Changes to an antibody Fv against an Acinetobacter DUF4926 protein

The target was a DUF4926 domain-containing protein from the Acinetobacter calcoaceticus/baumannii complex: MFNIVDVIKLKRDIPEEKLKAGDLGTIVEILQEEPVAVYEVEFCNDKGEAITTLSIEEKDMQLFYTA

The starting Fv, with heavy (H:) and light (L:) chains each numbered sequentially, was: VH: EVQLQQSGPELEKPGASVKISCKASGYSTTSNGMNWVKQSNGKSLEWIGNIYTVNLKISYNQKFKGRATLTVDKSSSTAYMQLKSLTSEDSAVYYCARLFLPRLSLDYWGQGTTLTVSS VL: DIQMTQSPASLSASVGETVTITCRASKNIDEVLAWYQQKQGKSPQLLVYNSDSLYEGVPSRFSGSGSGTQFSLKINSLQPEDFGSYYCQHYSGGTVTFGGGTKLEIK

Predicted complex (target, then binder):
């Protein structure tokens, strides 16, 4: 279970958004806790500009850092 | 493009309060915290506190807890640091700096605000 | 809490030399360490994040390394604009901790 402002690492590619496994995102909202945890995650480019914000299931992310 | 513009120099008496502003522009991400840093005599950097953009949660350095207050006005994209019960030891340059969470680092800094506290 | 011990406190070097500045953490901090440069009269600027990732626009003569408790910033072929102060920084649990700084002066 992740928290708002946790930094996560994607566990799979999302080619339609030009995101790859290993890309970092920040949890900005908890959308659902049960039956499967789903989070709103903000992804940024190397300049720190927002690329996209996506709904990501817990199984597709790994904790990188607890803020 | 990204700018953190701080308010101008302050001259205060011991026992007074001061409020320094930091206006942010050039970014719209929420994966941030605004941090305040004190620098005495052009040497050591001392962290005061962090306020997160997403949830406005605040962390303070224990040394400043109770004297420093961090706030954000989202409508003007301006962060504030208030410091009360000033002494001459508070004379320093104060910076705001953006914590960018994916990098766990302070990637943009304000220009600094000089505070002089003298009798 | 985590303490960051930075050495040396000051360093004199000539243009063209290579220097190394070190930072030691009191506990394992993995790779969560950044380096900053502060020129006289200016704000600090980010050089390196995550121990060894160069911030955009920073010259490749700068490099960071280390993990765990020992970290280094190396500056190859010093240029006149590299003289100033350098700070390491760790972030943990909403808390920012700085090293004591290294003043790099022209010899």
């Amino acid at each position: 279970m992740f928290n708002i402002v946790d930094v996560i690492k994607l566990k799979r590619d999302i080619p339609e958004e030009k995101l790859k496994a290993g890309d970092l995102g920040t949890i900005v909202e908890i959308l659902q806790e049960e039956p499967v945890a789903v989070y709103e995650v903000e992804f940024c480019n190397d300049k720190g500009e927002a690329i996209t914000t996506l709904s990501i299931e817990e199984k597709d992310m790994q904790l990188f850092y607890t803020a | 493009e990204v700018q953190l513009q701080q308010s101008g120099p302050e001259l205060e008496k011991p026992g007074a309060s001061v409020k320094i502003s930091c206006k942010a522009s050039g970014y719209s991400t929420t994966s941030n915290g605004m941090n305040w840093v004190k620098q005495s005599n052009g040497k050591s950097l001392e962290w005061i506190g962090n306020i997160y953009t997403v949830n406005l949660k605040i962390s303070y350095n224990q040394k400043f807890k109770g004297r420093a207050t961090l706030t954000v006005d989202k409508s003007s994209s301006t962060a504030y640091m208030q410091l009360k019960s000033l002494t001459s030891e508070d004379s320093a340059v104060y910076y705001c700096a953006r914590l960018f969470l994916p990098r766990l680092s302070l990637d943009y800094w304000g220009q600094g605000t000089t505070l002089t506290v003298s009798s | 809490d985590i303490q960051m011990t930075q050495s040396p406190a000051s360093l004199s070097a000539s243009v063209g030399e290579t220097v190394t500045i070190t930072c030691r953490a009191s506990k394992n901090i993995d790779e969560v360490l950044a380096w900053y440069q502060q020129k006289q009269g200016k704000s600090p600027q980010l050089l390196v994040y995550n121990s060894d990732s160069l911030y955009e626009g920073v010259p490749s003569r700068f490099s960071g390394s280390g993990s765990g408790t020992q970290f280094s910033l190396k500056i190859n072929s010093l240029q006149p604009e590299d003289f100033g102060s350098y700070y390491c920084q760790h972030y943990s649990g909403g808390t920012v901790t700085f090293g004591g700084g290294t003043k790099l002066e022209i010899k």

All structures and outcomes here were predicted rather than measured, and real binding may differ.

The first mutant, H:Thr29→Ser, changed a CDR-H1 threonine that lay against target Cys44, Glu49 and Ala50. Predicted binding seemed stronger than for the starting design, and this mutant became the parent. Serine kept the Ala50 contact and hydrogen-bonded to the backbone of target Gly48. Losing the methyl group probably let the hydroxyl turn toward this loop.

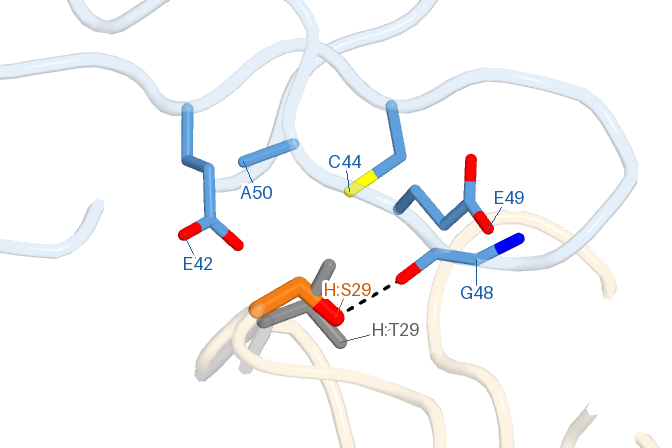
H:Thr29→Ser, with the old side chain gray, the new one orange, and target Glu42, Cys44, Gly48, Glu49 and Ala50 blue. Here and below, any dashes link polar atoms that lie close in one sampled model; only those that persist from model to model count as bonds in the text.

L:Gly93→Ser added a side chain where CDR-L3 grazed target Thr66 and Ala67. Modelling suggested unchanged binding, so the parent stayed. Serine made the same faint contacts, apparently adding nothing useful.

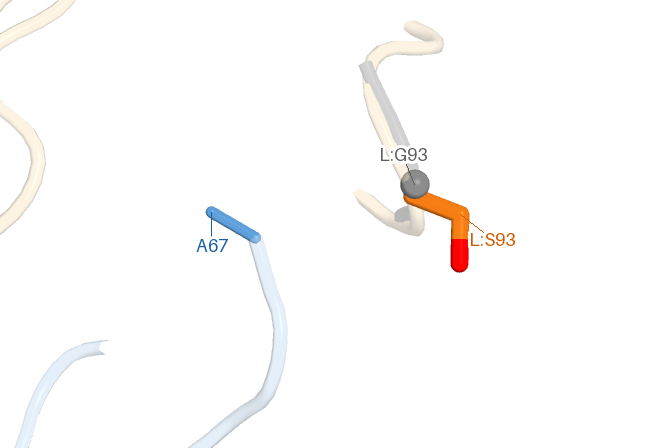
L:Gly93→Ser beside target Ala67.

H:Leu101→Asp replaced a CDR-H3 leucine resting on target Val5. The predicted verdict was a large loss. Aspartate lay against target Val7 and Thr26, and H:Ser31 lost its hydrogen bond to Thr26. Holding a charge against these largely nonpolar strands was probably costly, since it must shed water without gaining an opposite charge.

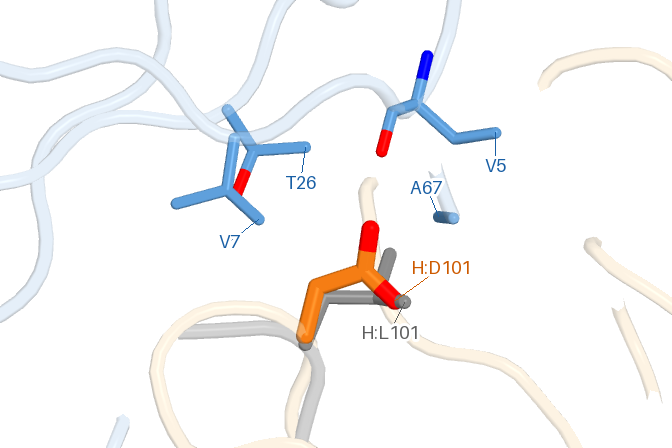
H:Leu101→Asp with target Val5, Val7, Thr26 and Ala67.

H:Val54→Trp enlarged a CDR-H2 residue touching target Ile4 and Val28. In the model, it made the binder less sticky. Tryptophan contacted target Val5 and Val28 and hydrogen-bonded to the Val28 backbone, but the bond from H:Ser31 to target Thr26 disappeared. The bulky ring may have won its contacts by shifting neighbouring loops.

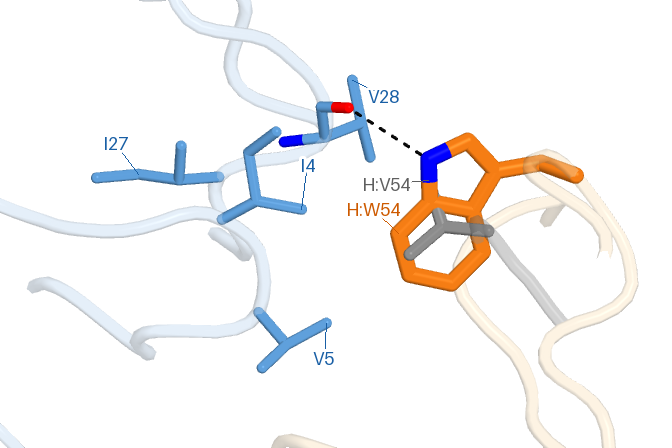
H:Val54→Trp with target Ile4, Val5, Ile27 and Val28.

H:Ser29→Phe + H:Arg98→Asn replaced the serine bonded to target Gly48 and a CDR-H3 arginine that brushed target Lys47 and Gly48. Predicted binding seemed far weaker than for the parent. Neither new residue held a lasting contact, and hydrogen bonds from the H:Thr30 backbone to target Glu42 and from H:Ser31 to target Thr26 were lost. Phenylalanine may have displaced CDR-H1, though either change could have been responsible.

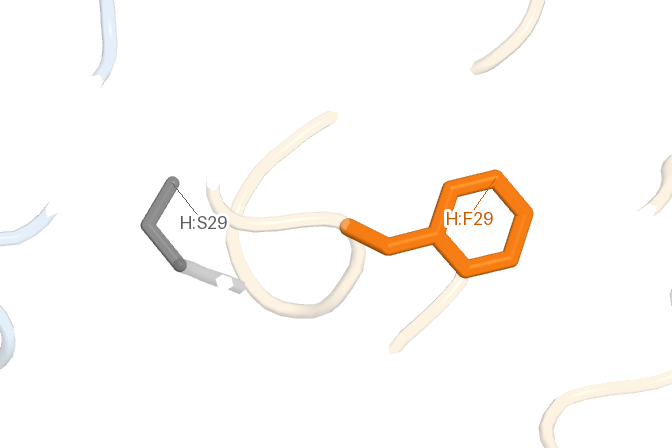
H:Ser29→Phe, with the old binder laid onto the new pose and no target residue near enough to draw.

L:Ser92→Asp altered a CDR-L3 serine in faint contact with target Tyr65. The calculation suggested much the same binding, and the parent was retained. Aspartate formed a hydrogen bond to Tyr65, perhaps only replacing bonds that both groups would otherwise make with water.

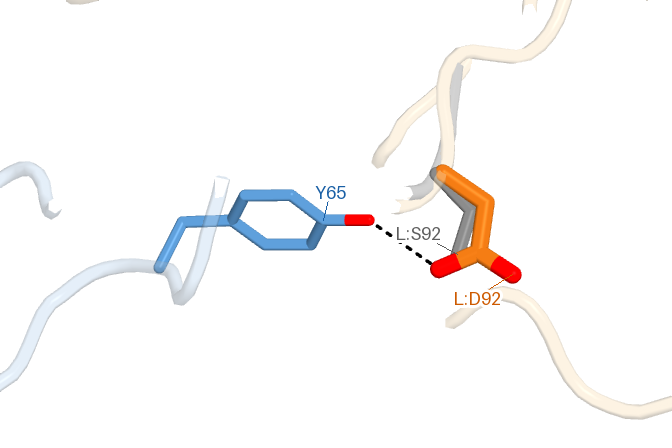
L:Ser92→Asp beside target Tyr65.

H:Phe100→Tyr + L:Glu56→Asn changed a CDR-H3 ring lying on target Cys44 and Gly48, and a CDR-L2 acid near the like charge of target Asp46. The computed verdict was a loss. Tyrosine kept the ring's contacts, while asparagine removed the charge and did not engage the target. These contacts did not explain the result, and neither change was tested alone.

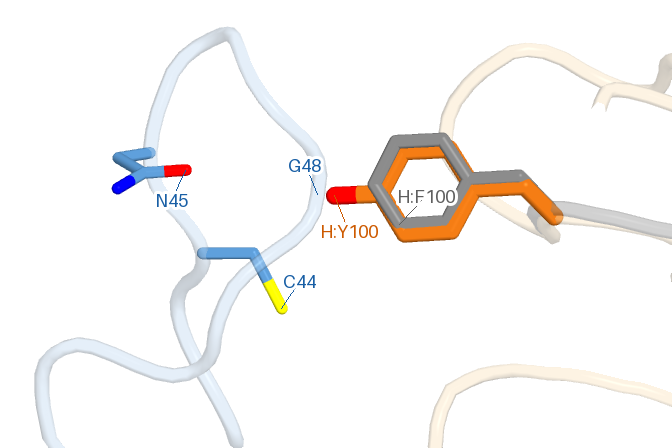
H:Phe100→Tyr with target Cys44, Asn45 and Gly48.

H:Phe100→Thr put a small, branched residue in place of the ring over target Cys44 and Gly48. It left the binder far less sticky in the prediction. Threonine found no stable contact, H:Ser31 lost its bond to target Thr26, and L:Val32 came away from target Tyr65. The ring probably helped seat the wider interface.

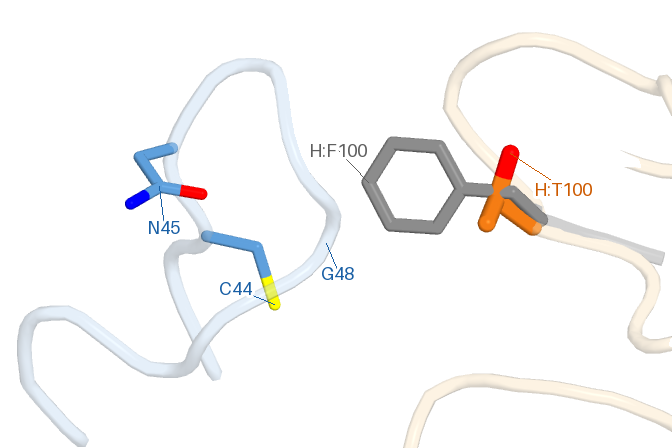
H:Phe100→Thr with target Cys44, Asn45 and Gly48.

H:Ser31→Arg replaced a CDR-H1 serine that hydrogen-bonded to target Thr26 and Glu42, reaching Glu42 through its backbone as well. Computed binding seemed far weaker than for the parent. The mutant could not be placed reliably, so its contacts were unknown. Although arginine can pair with glutamate, it was probably too long for this closely fitted spot.

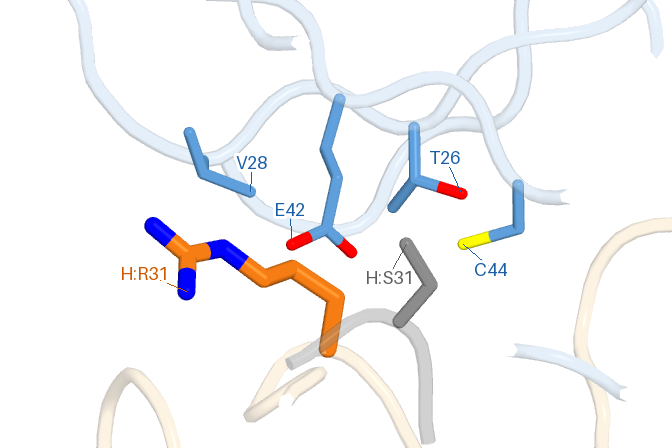
H:Ser31→Arg with target Thr26, Val28, Glu42 and Cys44.

H:Phe100→Ser returned to the ring covering target Cys44 and Gly48. Modelling suggested much poorer binding. Serine made no lasting contact and H:Ser31 again lost its bond to target Thr26. New contacts from H:Arg98 and H:Arg103 to target Lys47 did not compensate. As with threonine, a small polar group apparently could not replace a broad nonpolar face.

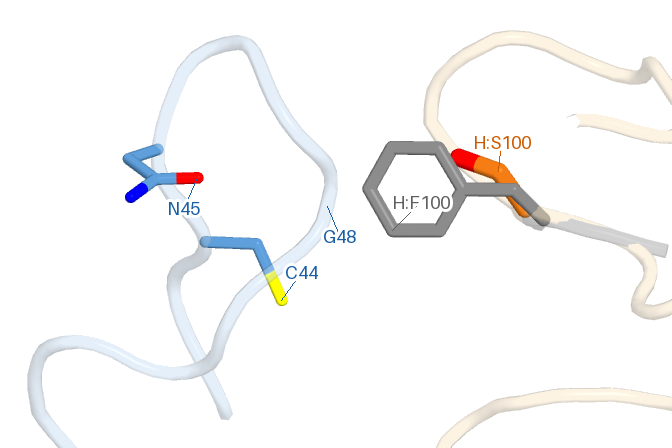
H:Phe100→Ser with target Cys44, Asn45 and Gly48.

L:Gly93→Lys put a long, charged side chain where glycine skimmed target Thr66 and Ala67. The predicted verdict was neutral, and the parent stayed. Lysine leaned on Ala67, while H:Val54 lost contact with target Ile4. Tolerance of both serine and lysine suggested spare room here.

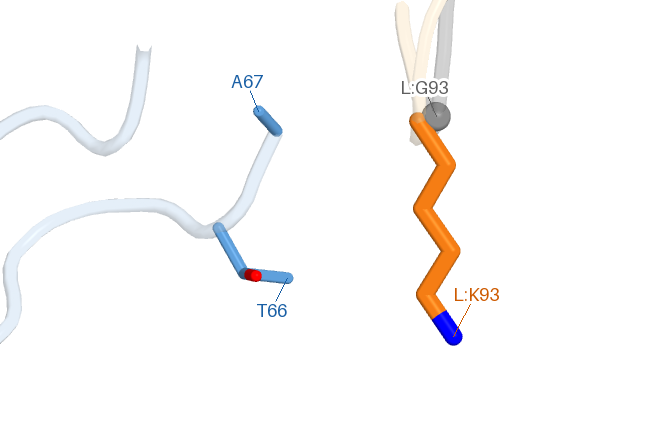
L:Gly93→Lys beside target Thr66 and Ala67.

H:Ser29→His + H:Leu101→Asn changed the serine contacting target Gly48 and Ala50 and the leucine on target Val5. Together they made the modelled binder less sticky. Histidine only grazed target Glu42 and Ala50. Asparagine hydrogen-bonded to the Val5 backbone and to target Thr26, which lost its bond to H:Ser31. The new bonds may not have repaid the old ones, but the blame could not be divided.

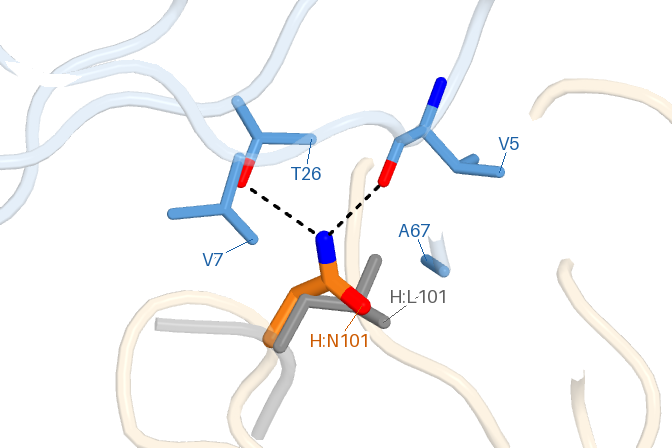
H:Leu101→Asn with target Val5, Val7, Thr26 and Ala67.

H:Tyr52→Ile + H:Pro102→Leu changed a CDR-H2 tyrosine on target Val5 and a CDR-H3 proline lightly touching target Val7, Leu24, Thr26 and Phe64. Predicted binding seemed stronger than for the parent, and both changes were carried forward. Isoleucine stayed on Val5, leucine settled against target Val7, Leu24 and Gly25, and H:Arg98 gained a hydrogen bond to the backbone of target Lys47, although a few other contacts were lost. Aliphatic side chains plausibly fitted these nonpolar strands better, but this mutant could not apportion the credit.

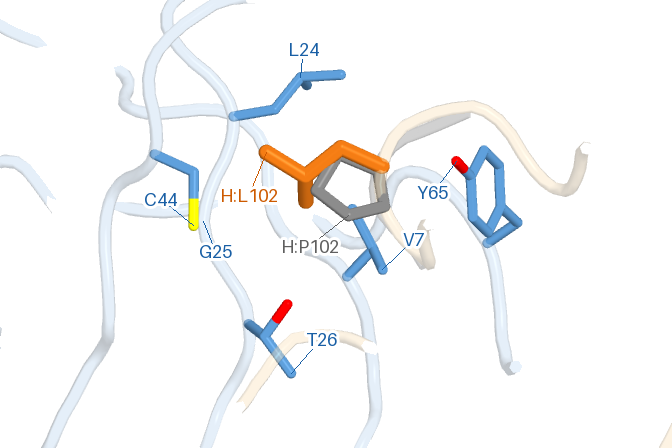
H:Pro102→Leu with target Val7, Leu24, Gly25, Thr26, Cys44 and Tyr65.

H:Leu104→Gln changed a CDR-H3 leucine lying against target Tyr65. It made the binder stickier in the model and gave the next parent. Glutamine kept that contact, L:Tyr91 shifted its packing from target Ala67 to Tyr65, and H:Ile52 reached Ala67. The gain may have come from this rearrangement, with glutamine's mix of methylenes and amide suiting a partly polar tyrosine.

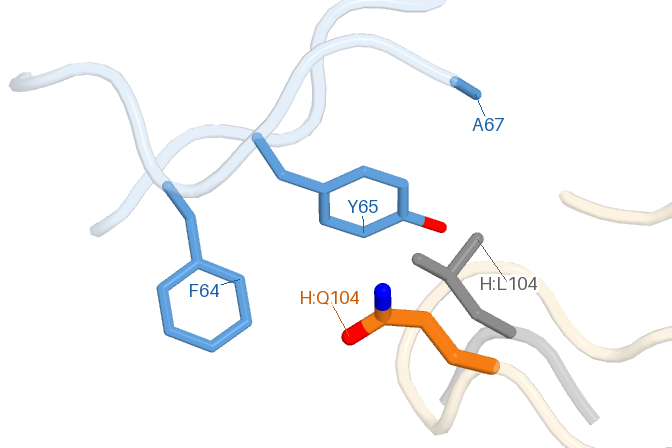
H:Leu104→Gln with target Phe64, Tyr65 and Ala67.

H:Thr30→Lys replaced a CDR-H1 threonine that hydrogen-bonded to target Glu42 through both side chain and backbone. The calculation suggested unchanged binding, so threonine stayed. Lysine kept the backbone bond and lay against target Val28, which perhaps offset the lost hydroxyl bond. It formed no salt bridge with Glu42.

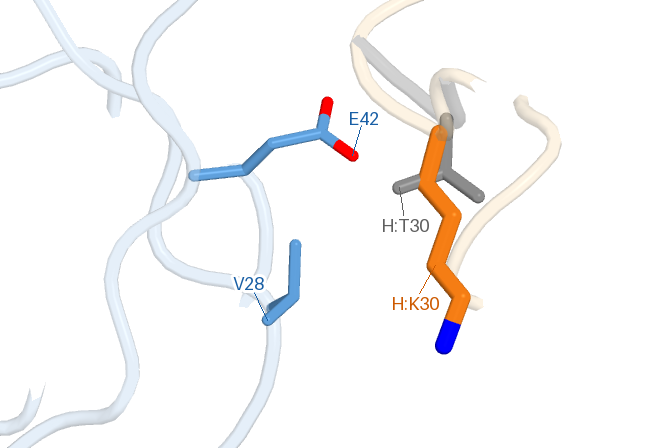
H:Thr30→Lys beside target Val28 and Glu42.

H:Ile52→Tyr + L:Gly93→Asn restored tyrosine where isoleucine touched target Val5 and Ala67, and replaced the glycine grazing Ala67. The computed verdict was a large loss. Tyrosine touched only Val5, asparagine remained marginal, and H:Leu101 exchanged its contacts with target Tyr65 and Ala67 for one with Val5. Given the earlier tolerance at L:Gly93, tyrosine was the likelier cause.

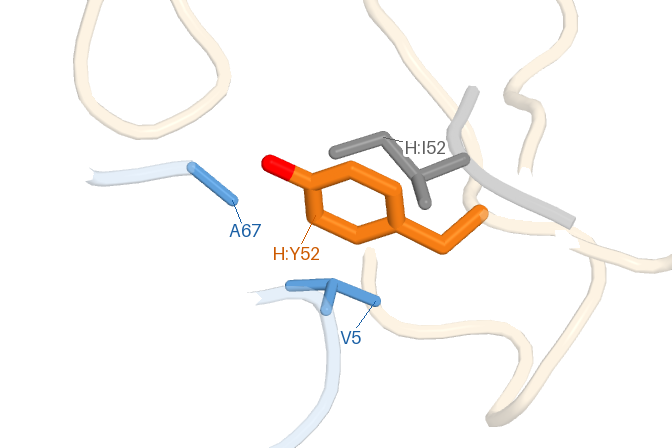
H:Ile52→Tyr beside target Val5 and Ala67.

H:Ser28→Thr added a methyl group to a CDR-H1 serine with no consistent target contact. The binder was predicted to be no more or less sticky, and the parent stayed. Threonine did not engage the target either, which probably explained the indifference.

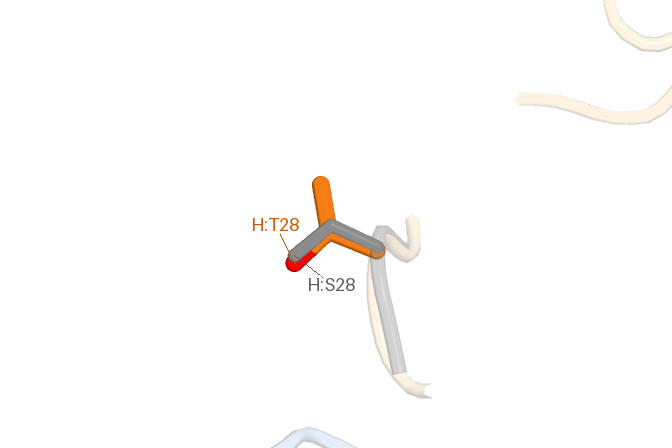
H:Ser28→Thr, with no target residue near enough to draw.

H:Ile52→Tyr alone replaced the isoleucine touching target Val5 and Ala67. Predicted binding seemed far weaker than for the parent. Tyrosine kept only Val5, while H:Val54 and H:Asn55 lost that residue and H:Leu101 lost Ala67. This isolated the value of isoleucine in this parent, where the larger ring probably held its neighbours away from the target.

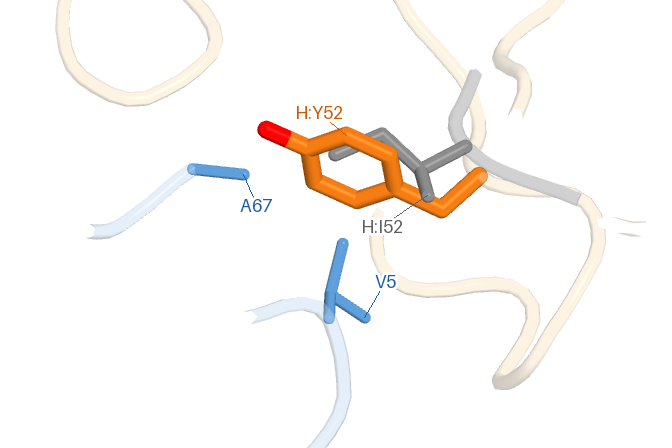
H:Ile52→Tyr with target Val5 and Ala67.

The best design carried H:Thr29→Ser + H:Tyr52→Ile + H:Pro102→Leu + H:Leu104→Gln. It had a confidently modelled interface and was predicted to bind far better than the start: VH: EVQLQQSGPELEKPGASVKISCKASGYSSTSNGMNWVKQSNGKSLEWIGNIITVNLKISYNQKFKGRATLTVDKSSSTAYMQLKSLTSEDSAVYYCARLFLLRQSLDYWGQGTTLTVSS VL: DIQMTQSPASLSASVGETVTITCRASKNIDEVLAWYQQKQGKSPQLLVYNSDSLYEGVPSRFSGSGSGTQFSLKINSLQPEDFGSYYCQHYSGGTVTFGGGTKLEIK

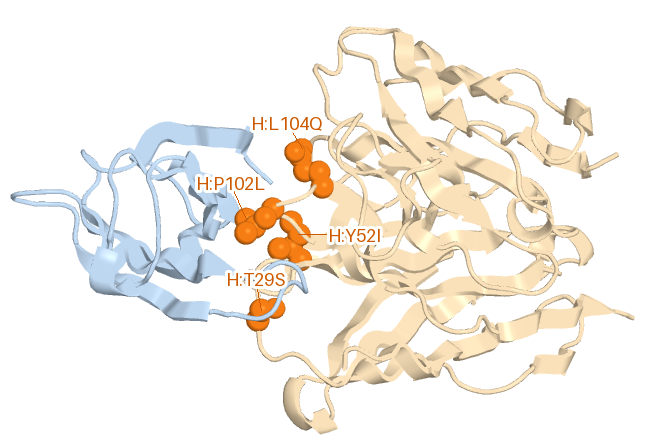
The whole final complex, with the target pale blue, the binder pale orange and the side chains that differ from the start as orange spheres.

The predictions favored an interface carried mainly by the heavy chain. In CDR-H1 they favored small hydroxyl residues, with H:Ser29 bonding to the backbone of target Gly48 and H:Ser31 to target Thr26 and Glu42. The Thr26 bond vanished in many of the poorer mutants. Over target Cys44 and Gly48 they favored the ring of H:Phe100, with H:Arg98 bonding to the backbone of target Lys47 and H:Arg103 forming a salt bridge with target Asp46 nearby.

Toward the target's nonpolar surface they favored aliphatic residues: H:Ile52 on Val5 and Ala67, H:Val54 on Val5 and Val28, and H:Leu101 on Ala67. H:Leu102 covered target Val7, Leu24, Gly25 and Cys44, though its benefit was never isolated. Beside target Tyr65, H:Gln104 was preferred to leucine.

The predictions argued against large rings replacing H:Ile52 or H:Val54, arginine replacing H:Ser31, an acid replacing H:Leu101, and small polar residues replacing H:Phe100. Single changes at H:Ser28, H:Thr30, L:Ser92 and L:Gly93 made little difference. An extra hydrogen bond was no guarantee of better predicted binding, especially when established contacts gave way to it.